# Substitutions in an antibody Fv designed against DNA polymerase III subunit theta

The target is DNA polymerase III subunit theta from Serratia.

Target sequence: MSLYYRGYSGNYVGKLHADIAASCVAGKERLNLPVTPALVEAEQPEHLRRYFKQRLEHYRQVAQRLPPEKING

Starting Fv sequence (residues are numbered sequentially along each chain): VH: QVQLQESGPGLVKPSETLSLTCTVSGFSVSDNALHWVRQAPGKGLEWLGVIDTSGETIYNTPFTSRLTISVDTSKNQFSLKLSSVTAADTAVYYCARDDYFALEHWGQGTLVTVSS VL: EIVLTQSPDFQSVTPKEKVTITCRASQSVIFFLHWYQQKPDQSPKLLIKHISVLESGIPSRFSGSGSGTDFTLTINSLEAEDAATYYCQQSFSASLTFGQGTKLEIK

Here is the predicted structure of the unmutated complex.
Amino acid sequence: MSLYYRGYSGNYVGKLHADIAASCVAGKERLNLPVTPALVEAEQPEHLRRYFKQRLEHYRQVAQRLPPEKING
Amino acid sequence: QVQLQESGPGLVKPSETLSLTCTVSGFSVSDNALHWVRQAPGKGLEWLGVIDTSGETIYNTPFTSRLTISVDTSKNQFSLKLSSVTAADTAVYYCARDDYFALEHWGQGTLVTVSS
Amino acid sequence: EIVLTQSPDFQSVTPKEKVTITCRASQSVIFFLHWYQQKPDQSPKLLIKHISVLESGIPSRFSGSGSGTDFTLTINSLEAEDAATYYCQQSFSASLTFGQGTKLEIK
């Protein structure tokens, strides 16, 4: 459990941490590195899990448009 | 239809408090995180802080002792107060709406001059 | 604090040519790098967020690329109205920072 995800109920910081986690998942997926998206989602505060999933799809799309050696997840 | 407009005194004396208001339309201050950014004449952009939808604030480190950002939901406004100003605080001040951690919509900016 | 260093500080450019502006972060910002244009006497305008996503209404001659710490804004066939100062901004930290700016003037 990350203190960042459990210690914040504020809209801005909690969303920032969820976006970072989502971008890291997308980055790993693009590089074929091991990641289990469902576990990362479960680490998010419950009220941010829908938001996390929306952002994960966004970063998956961003990662697809970047050259493979340019993804930094 | 989203608009932000800064307002406040254009001239502030040293040691006094700079006080600005951002009036917004096309969205509610209670639904968006809102930022203040400034730009000294001929210089770059300097982020001052953000207020989120829960009313919690994050200030840029040099300003933590002097800066207050607040919101008035009944007027659909948010405000900046910067205490103990000096000539170094002379700048154009911008308010801006957050969009996924970038600043999508900006006000026109208002010049505040700190001078005796 | 995450420091963003742009290069060059200033560039005199010829219309129709390709222009490249770089931004280097003092630590990885992953995808959290955004670009702004500021024309003389105007407010900054968001061009690109998350490295490469063009904002609505931004001409396709603008593109962004990069990874981690090294990022590039490209103007592919410069127009006269692109004379402006360009800033990168990171949001990997809750304490946002901007690069120092790159000013483009038409030669």
């Amino acid at each position: 459990m990350s203190l960042y995800y459990r210690g914040y109920s504020g809209n801005y910081v909690g969303k920032l941490h969820a976006d970072i986690a989502a971008s890291c998942v997308a980055g790993k997926e693009r590089l074929n590195l091991p990641v289990t998206p469902a576990l990362v989602e479960a680490e998010q505060p419950e009220h941010l899990r829908r938001y996390f999933k929306q952002r994960l799809e966004h970063y998956r799309q961003v990662a697809q448009r970047l050259p493979p050696e340019k993804i930094n997840g | 239809q989203v608009q932000l407009q800064e307002s406040g005194p254009g001239l502030v004396k040293p040691s006094e408090t700079l006080s600005l208001t951002c009036t917004v339309s096309g969205f509610s201050v209670s639904d968006n995180a809102l930022h203040w950014v400034r730009q000294a004449p001929g210089k770059g952009l300097e982020w001052l802080g953000v207020i989120d939808t829960s009313g919690e604030t994050i200030y840029n480190t040099p300003f933590t002792s002097r800066l207050t950002i607040s919101v008035d939901t009944s007027k659909n406004q948010f405000s900046l107060k910067l205490s103990s100003v000096t000539a170094a605080d002379t700048a154009v001040y911008y308010c801006a709406r957050d969009d996924y951690f970038a600043l999508e919509h900006w006000g026109q900016g208002t010049l505040v001059t700190v001078s005796s | 604090e995450i420091v963003l260093t742009q290069s060059p500080d200033f560039q005199s450019v010829t219309p129709k040519e390709k222009v490249t502006i770089t931004c280097r972060a003092s630590q990885s910002v992953i995808f959290f790098l955004h670009w702004y244009q500021q024309k003389p006497d105007q407010s900054p305008k968001l061009l690109i967020k998350h490295i490469s996503v063009l904002e609505s209404g931004i001409p396709s001659r603008f593109s962004g690329s990069g990874s981690g710490t090294d990022f590039t804004l490209t103007i592919n066939s410069l127009e006269a109205e692109d004379a402006a100062t360009y800033y990168c901004q990171q949001s990997f930290s809750a304490s946002l920072t901007f690069g120092q700016g790159t000013k483009l003037e038409i030669k």

All structures and outcomes are computed rather than measured, with each effect obtained by comparing how predicted interfaces rank.

## 1. Heavy-chain D98F

Heavy-chain D98F ranks far worse than the starting sequence, which remains the parent sequence. The aspartate, in CDR-H3, only grazes target Y12, yet with phenylalanine the complex cannot be modelled reliably. So slight a contact does not explain the loss, although a small or polar side chain may be needed to maintain the loop's shape.

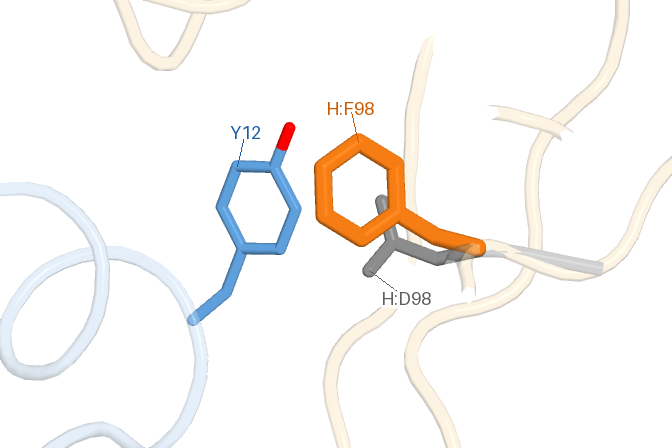
Heavy-chain D98F near target Y12, with the variant overlaid on the parent pose, the old side chain in gray, the new one in orange and target residues in blue. In every panel, a dashed line is a polar contact in that particular model; some don't hold up in repeat predictions, and the text doesn't count them.

## 2. Light-chain L96F

Light-chain L96F leaves the ranking essentially unchanged and is not retained. Leucine and phenylalanine at this CDR-L3 position both make marginal contact with target Y12. Elsewhere, heavy-chain D98 gains a hydrogen bond to target Y12, while heavy-chain R97 comes close to the similarly charged target R6. These changes may offset each other.

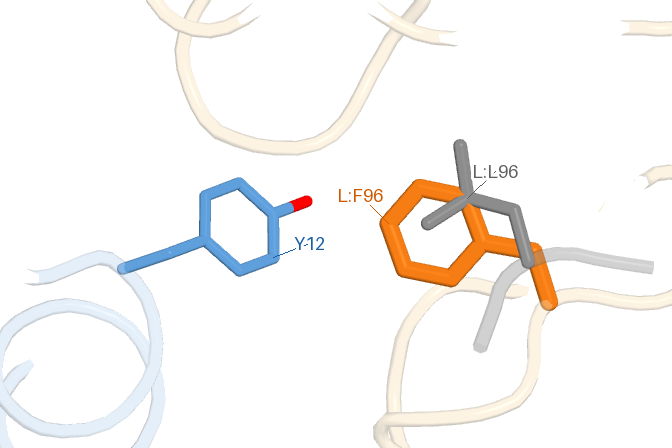
Light-chain L96F beside target Y12.

## 3. Heavy-chain D98I

Heavy-chain D98I is computed to be strongly unfavorable, and the parent sequence stands. The aspartate's faint contact with target Y12 gives way to a model with no dependable binding mode. Branched and aromatic replacements fare alike, suggesting that this CDR-H3 site tolerates hydrophobic bulk poorly.

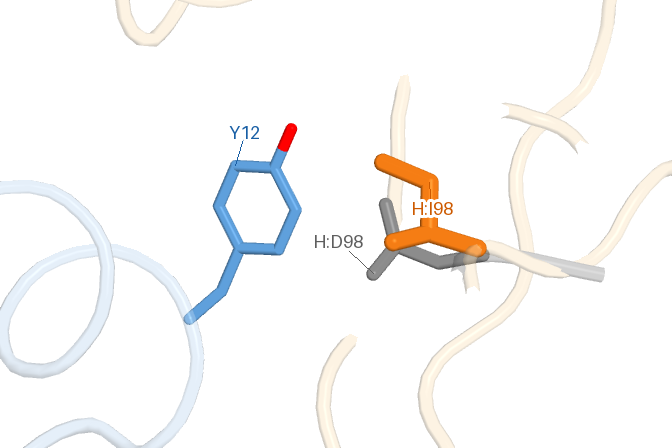
Heavy-chain D98I superimposed on the parent pose, with target Y12.

## 4. Light-chain I51L

The design carrying light-chain I51L ranks about level with the parent sequence and is not adopted. In CDR-L2, isoleucine rests against target L66, whereas leucine reaches both target V62 and L66. Heavy-chain S54 also gains contact with target G10. The exchange preserves hydrophobic character, and the added packing brings no evident benefit.

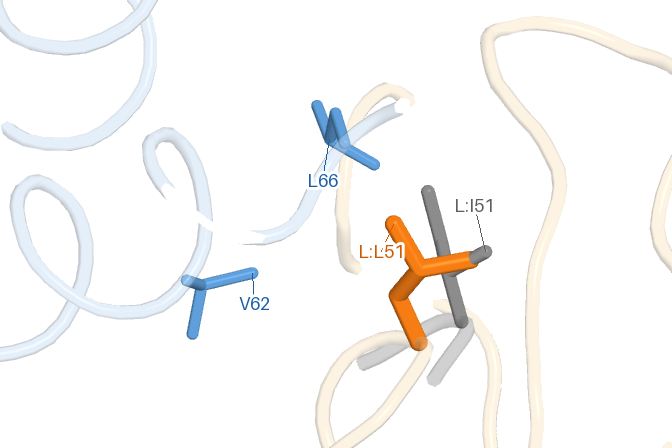
Light-chain I51L with target V62 and L66.

## 5. Heavy-chain D52Y/light-chain V53I

Together, heavy-chain D52Y/light-chain V53I rank far worse and are discarded. In the parent, heavy-chain D52 in CDR-H2 hydrogen-bonds to the backbone of target N11 and lies against target Y12. Light-chain V53 in CDR-L2 only skims target H58, V62 and R65. The variant cannot be placed on the target with confidence. A bulky tyrosine could disrupt the close backbone contact, but this design does not separate the two substitutions.

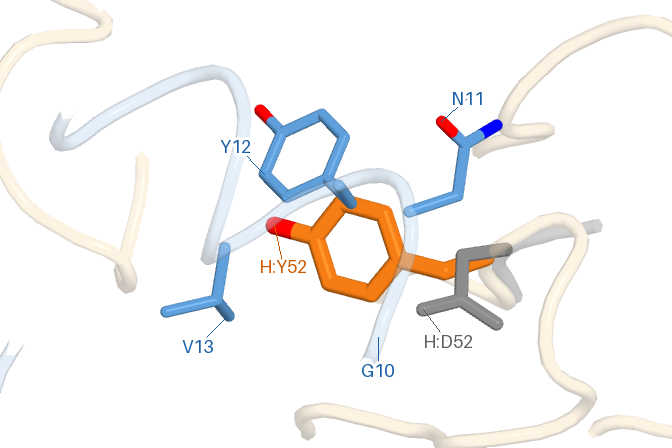
Heavy-chain D52Y overlaid on the parent pose, with target G10, N11, Y12 and V13.

## 6. Light-chain F32Y

Light-chain F32Y ranks better, and this design becomes the parent sequence. The CDR-L1 phenylalanine lies against target D19, I20, S23 and Y59. Tyrosine keeps the packing with target D19 and I20 and adds hydrogen bonds to their backbones and to the side chains of target D19 and S23.

The pose shifts, so that light-chain F31 and I51 leave target L66 and light-chain H50 loses its packing against target Y59. The hydroxyl appears to satisfy polar groups on this target helix that phenylalanine can only cover, which plausibly outweighs the lost contacts.

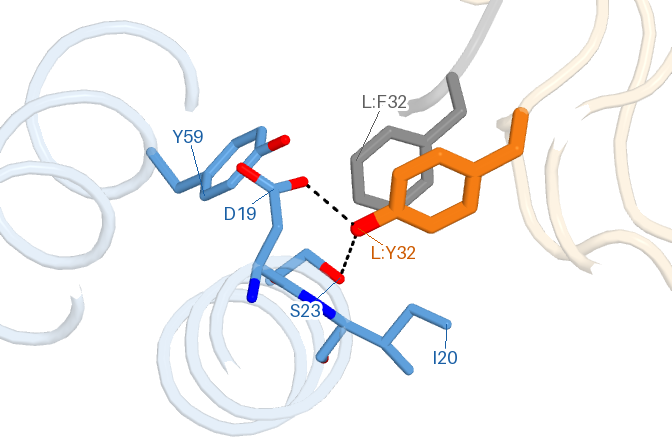
Light-chain F32Y among target D19, I20, S23 and Y59.

## 7. Heavy-chain F101N/light-chain F31L

The combination heavy-chain F101N/light-chain F31L is computed to be highly unfavorable and is not kept. In the parent, heavy-chain F101 in CDR-H3 nestles among target Y12, K15, L16 and D19, and light-chain F31 in CDR-L1 meets target S23 and Y59. No reliable arrangement is predicted for the variant. A small, polar asparagine is unlikely to replace the broad packing of a ring, although either substitution could be responsible.

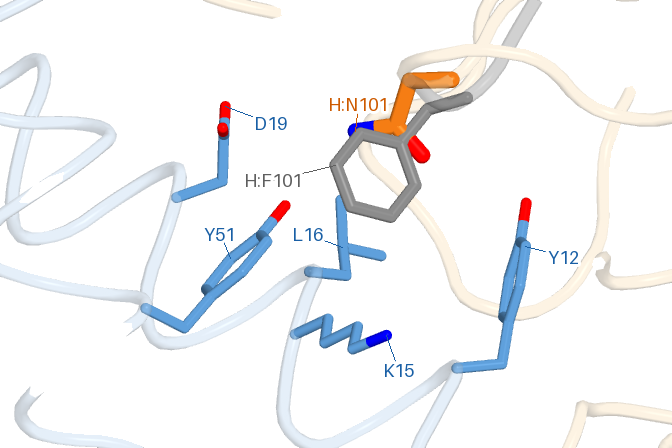
Heavy-chain F101N placed on the parent pose, with target Y12, K15, L16, D19 and Y51.

## 8. Heavy-chain A33D

Heavy-chain A33D is computed to be favorable and joins light-chain F32Y in the parent sequence. Alanine at this CDR-H1 position contacts target Y12. Aspartate preserves that contact and forms a salt bridge with target K15, while light-chain L96 also settles against target Y12. Pairing with the lysine at no cost in packing is the likely source of the gain.

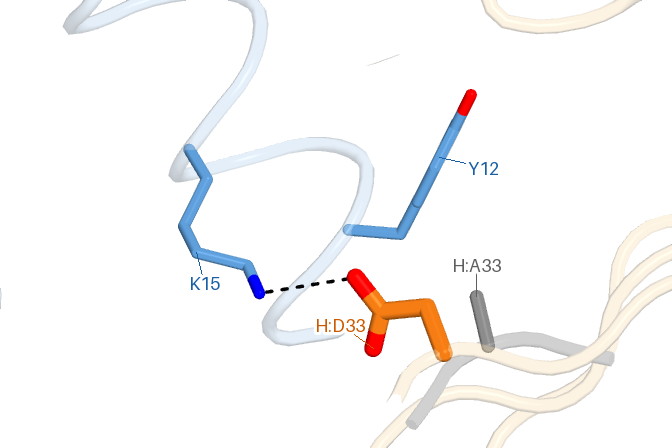
Heavy-chain A33D with target Y12 and K15.

## 9. Light-chain S91Y

With light-chain S91Y, the design ranks worse and is set aside. The CDR-L3 serine lightly brushes target L16, and tyrosine makes only glancing contact with target L16 and Y59. Light-chain H50 regains packing against target Y59, but target Y12 loses its hydrogen bond with heavy-chain D98 and its packing with light-chain A94 and L96. The larger residue seems to loosen the site around target Y12 while offering little in return.

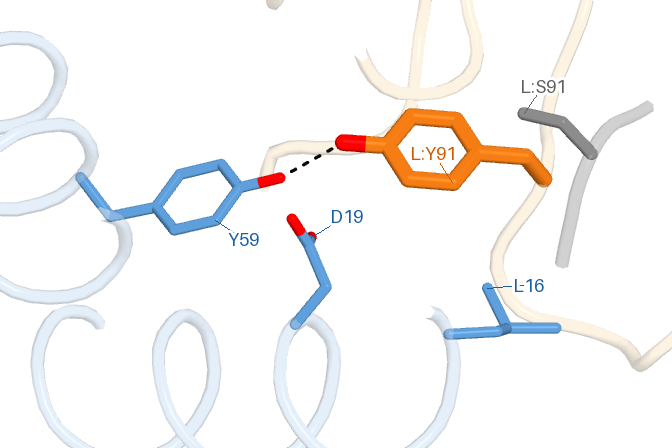
Light-chain S91Y near target L16, D19 and Y59.

## 10. Light-chain A94P

Light-chain A94P is computed to be roughly neutral, so the parent sequence is unchanged. Alanine at this CDR-L3 position touches target Y12, whereas proline lies against target V13 and L16. One nonpolar contact surface appears to be traded for another of similar value.

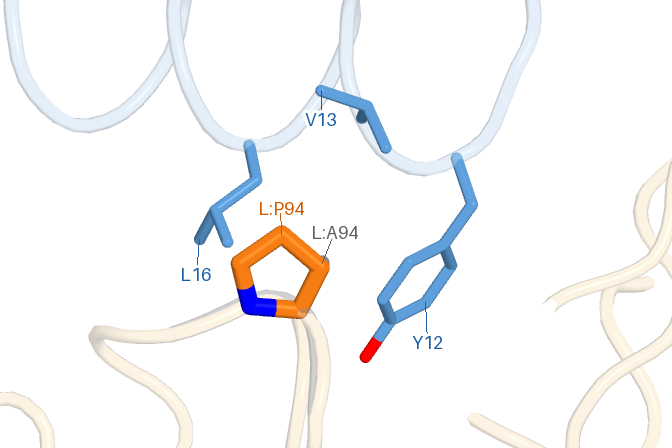
Light-chain A94P with target Y12, V13 and L16, the parent binder being overlaid on the new pose.

## 11. Light-chain S91R

Light-chain S91R ranks far worse and is not carried forward. Where serine scarcely reaches target L16, arginine hydrogen-bonds to target Y12 and presses against it. The pose shifts and heavy-chain D98 gains packing with that tyrosine, but heavy-chain H35 and light-chain A94 and L96 lose theirs. As in design 9, a large side chain here seems to disturb the existing pocket, even when it makes a hydrogen bond of its own.

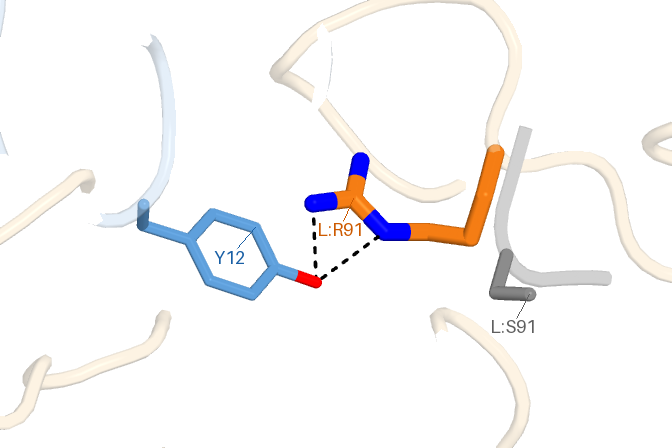
Light-chain S91R beside target Y12.

## 12. Heavy-chain D52Y

On its own, heavy-chain D52Y is computed to be strongly unfavorable, and the aspartate stays. In the current parent, it contacts target N11 and Y12 and hydrogen-bonds to the backbone of the latter. With tyrosine, the binder's placement becomes uncertain. This substitution could therefore account for design 5 without light-chain V53I, probably because a ring fits poorly so near the target backbone.

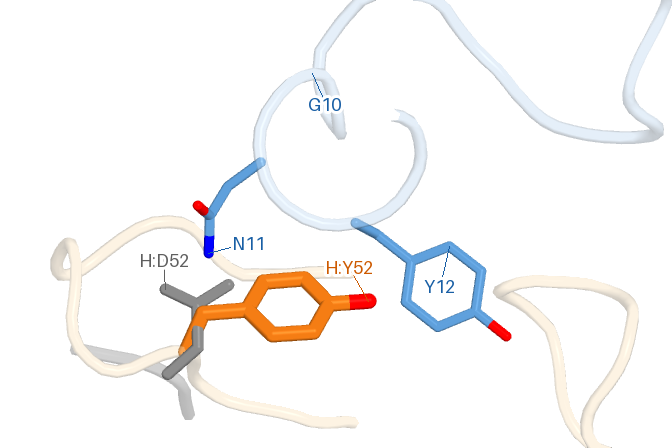
Heavy-chain D52Y with target G10, N11 and Y12.

## 13. Heavy-chain D52E/light-chain F31V

The heavy-chain D52E/light-chain F31V design ranks far worse than the parent sequence, which is retained. Glutamate keeps the aspartate's contacts with target N11 and Y12 and adds a hydrogen bond to the backbone of target N11. Valine hardly reaches target S23 and Y59, against which the phenylalanine rests. Packing is also lost between heavy-chain I58 and target V13, and between light-chain L96 and target Y12. The longer acid may displace its neighbors, or valine may be too short, and the two effects cannot be separated.

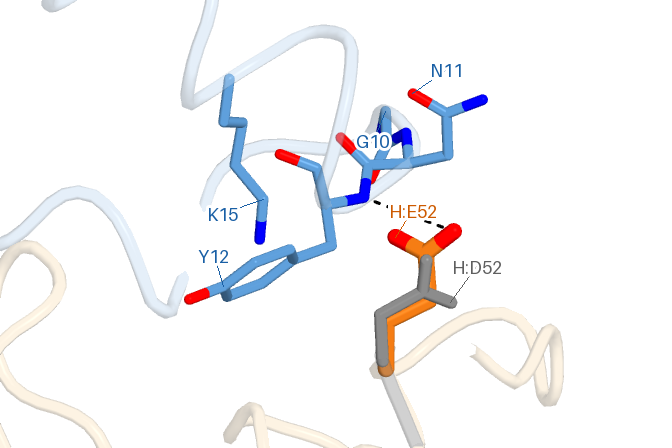
Heavy-chain D52E with target G10, N11, Y12 and K15, the parent binder being superimposed on the new pose.

## 14. Light-chain I30M/F31H

Light-chain I30M/F31H ranks better, and both CDR-L1 substitutions enter the parent sequence. Isoleucine has no consistent target contact, whereas the longer, flexible methionine reaches target I20. Histidine gives up the phenylalanine's packing with target S23 but stays against target Y59 and adds a hydrogen bond to it. Either substitution, or both, may supply the gain.

Heavy-chain I58 loses contact with target V13, heavy-chain D98 loses its hydrogen bond to target Y12, and light-chain Y32 loses its bond to the backbone of target D19. These interactions thus appear dispensable in this setting.

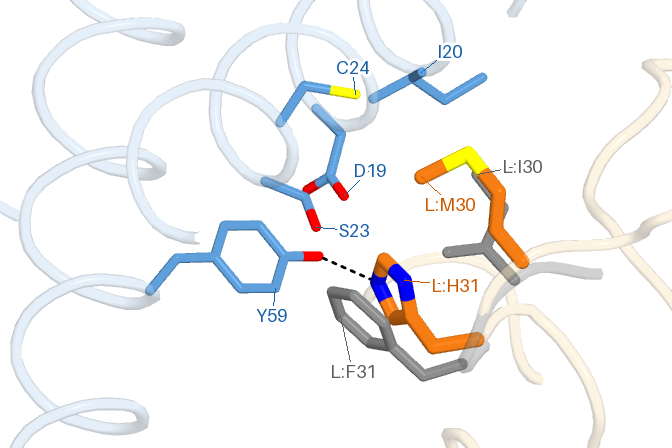
Light-chain I30M/F31H with target D19, I20, S23, C24 and Y59.

## 15. Light-chain A94P

In the updated parent sequence, light-chain A94P makes no appreciable difference to the ranking and is not retained. As in design 10, contact moves from target Y12 to target V13 and L16, suggesting that either compact side chain suits the position.

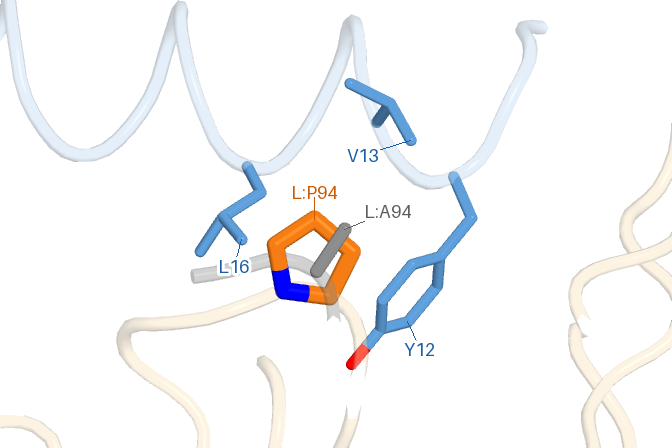
Light-chain A94P near target Y12, V13 and L16.

## What the predictions favor

The best sequence is that of design 14, which carries heavy-chain A33D and light-chain I30M/F31H/F32Y. It ranks far better than the starting sequence, and its interface is predicted with confidence.

Final Fv sequence: VH: QVQLQESGPGLVKPSETLSLTCTVSGFSVSDNDLHWVRQAPGKGLEWLGVIDTSGETIYNTPFTSRLTISVDTSKNQFSLKLSSVTAADTAVYYCARDDYFALEHWGQGTLVTVSS VL: EIVLTQSPDFQSVTPKEKVTITCRASQSVMHYLHWYQQKPDQSPKLLIKHISVLESGIPSRFSGSGSGTDFTLTINSLEAEDAATYYCQQSFSASLTFGQGTKLEIK

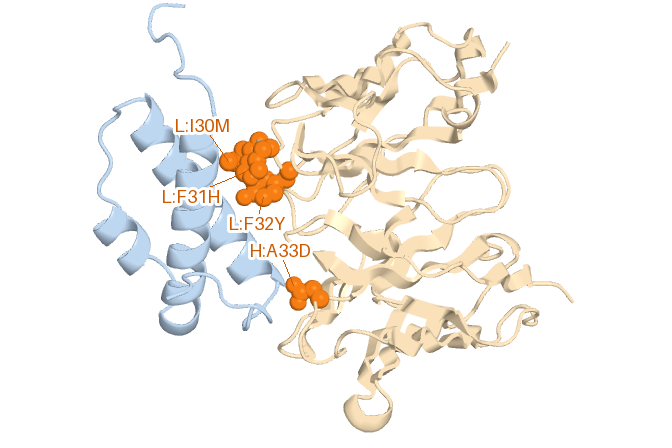
The final complex, with the target in pale blue, the binder in pale orange and side chains that differ from the start as orange spheres.

The predictions favor a pocket around target Y12, formed by heavy-chain D33, H35, V50, D52, I58 and F101 with light-chain A94 and L96. Short acidic side chains suit heavy-chain position 33, which pairs with target K15, and heavy-chain position 52, which hydrogen-bonds to the target backbone. The ring of heavy-chain F101 also covers target K15, L16 and D19, although its contribution is not tested alone.

Along the target helices, the models prefer rings that can both pack and hydrogen-bond. The clearest case is light-chain Y32 against target D19 and I20. Light-chain H31 against target Y59 fits this pattern, but is supported only jointly with light-chain M30, which joins light-chain F92 in hydrophobic contact with target I20.

The predictions disfavor bulky hydrophobic residues at heavy-chain position 98, tyrosine at heavy-chain position 52 and large side chains at light-chain position 91. Aliphatic residues at light-chain position 31 also merit caution, though they appear only alongside other substitutions. Added contacts are best sought where they leave the packing around target Y12 intact.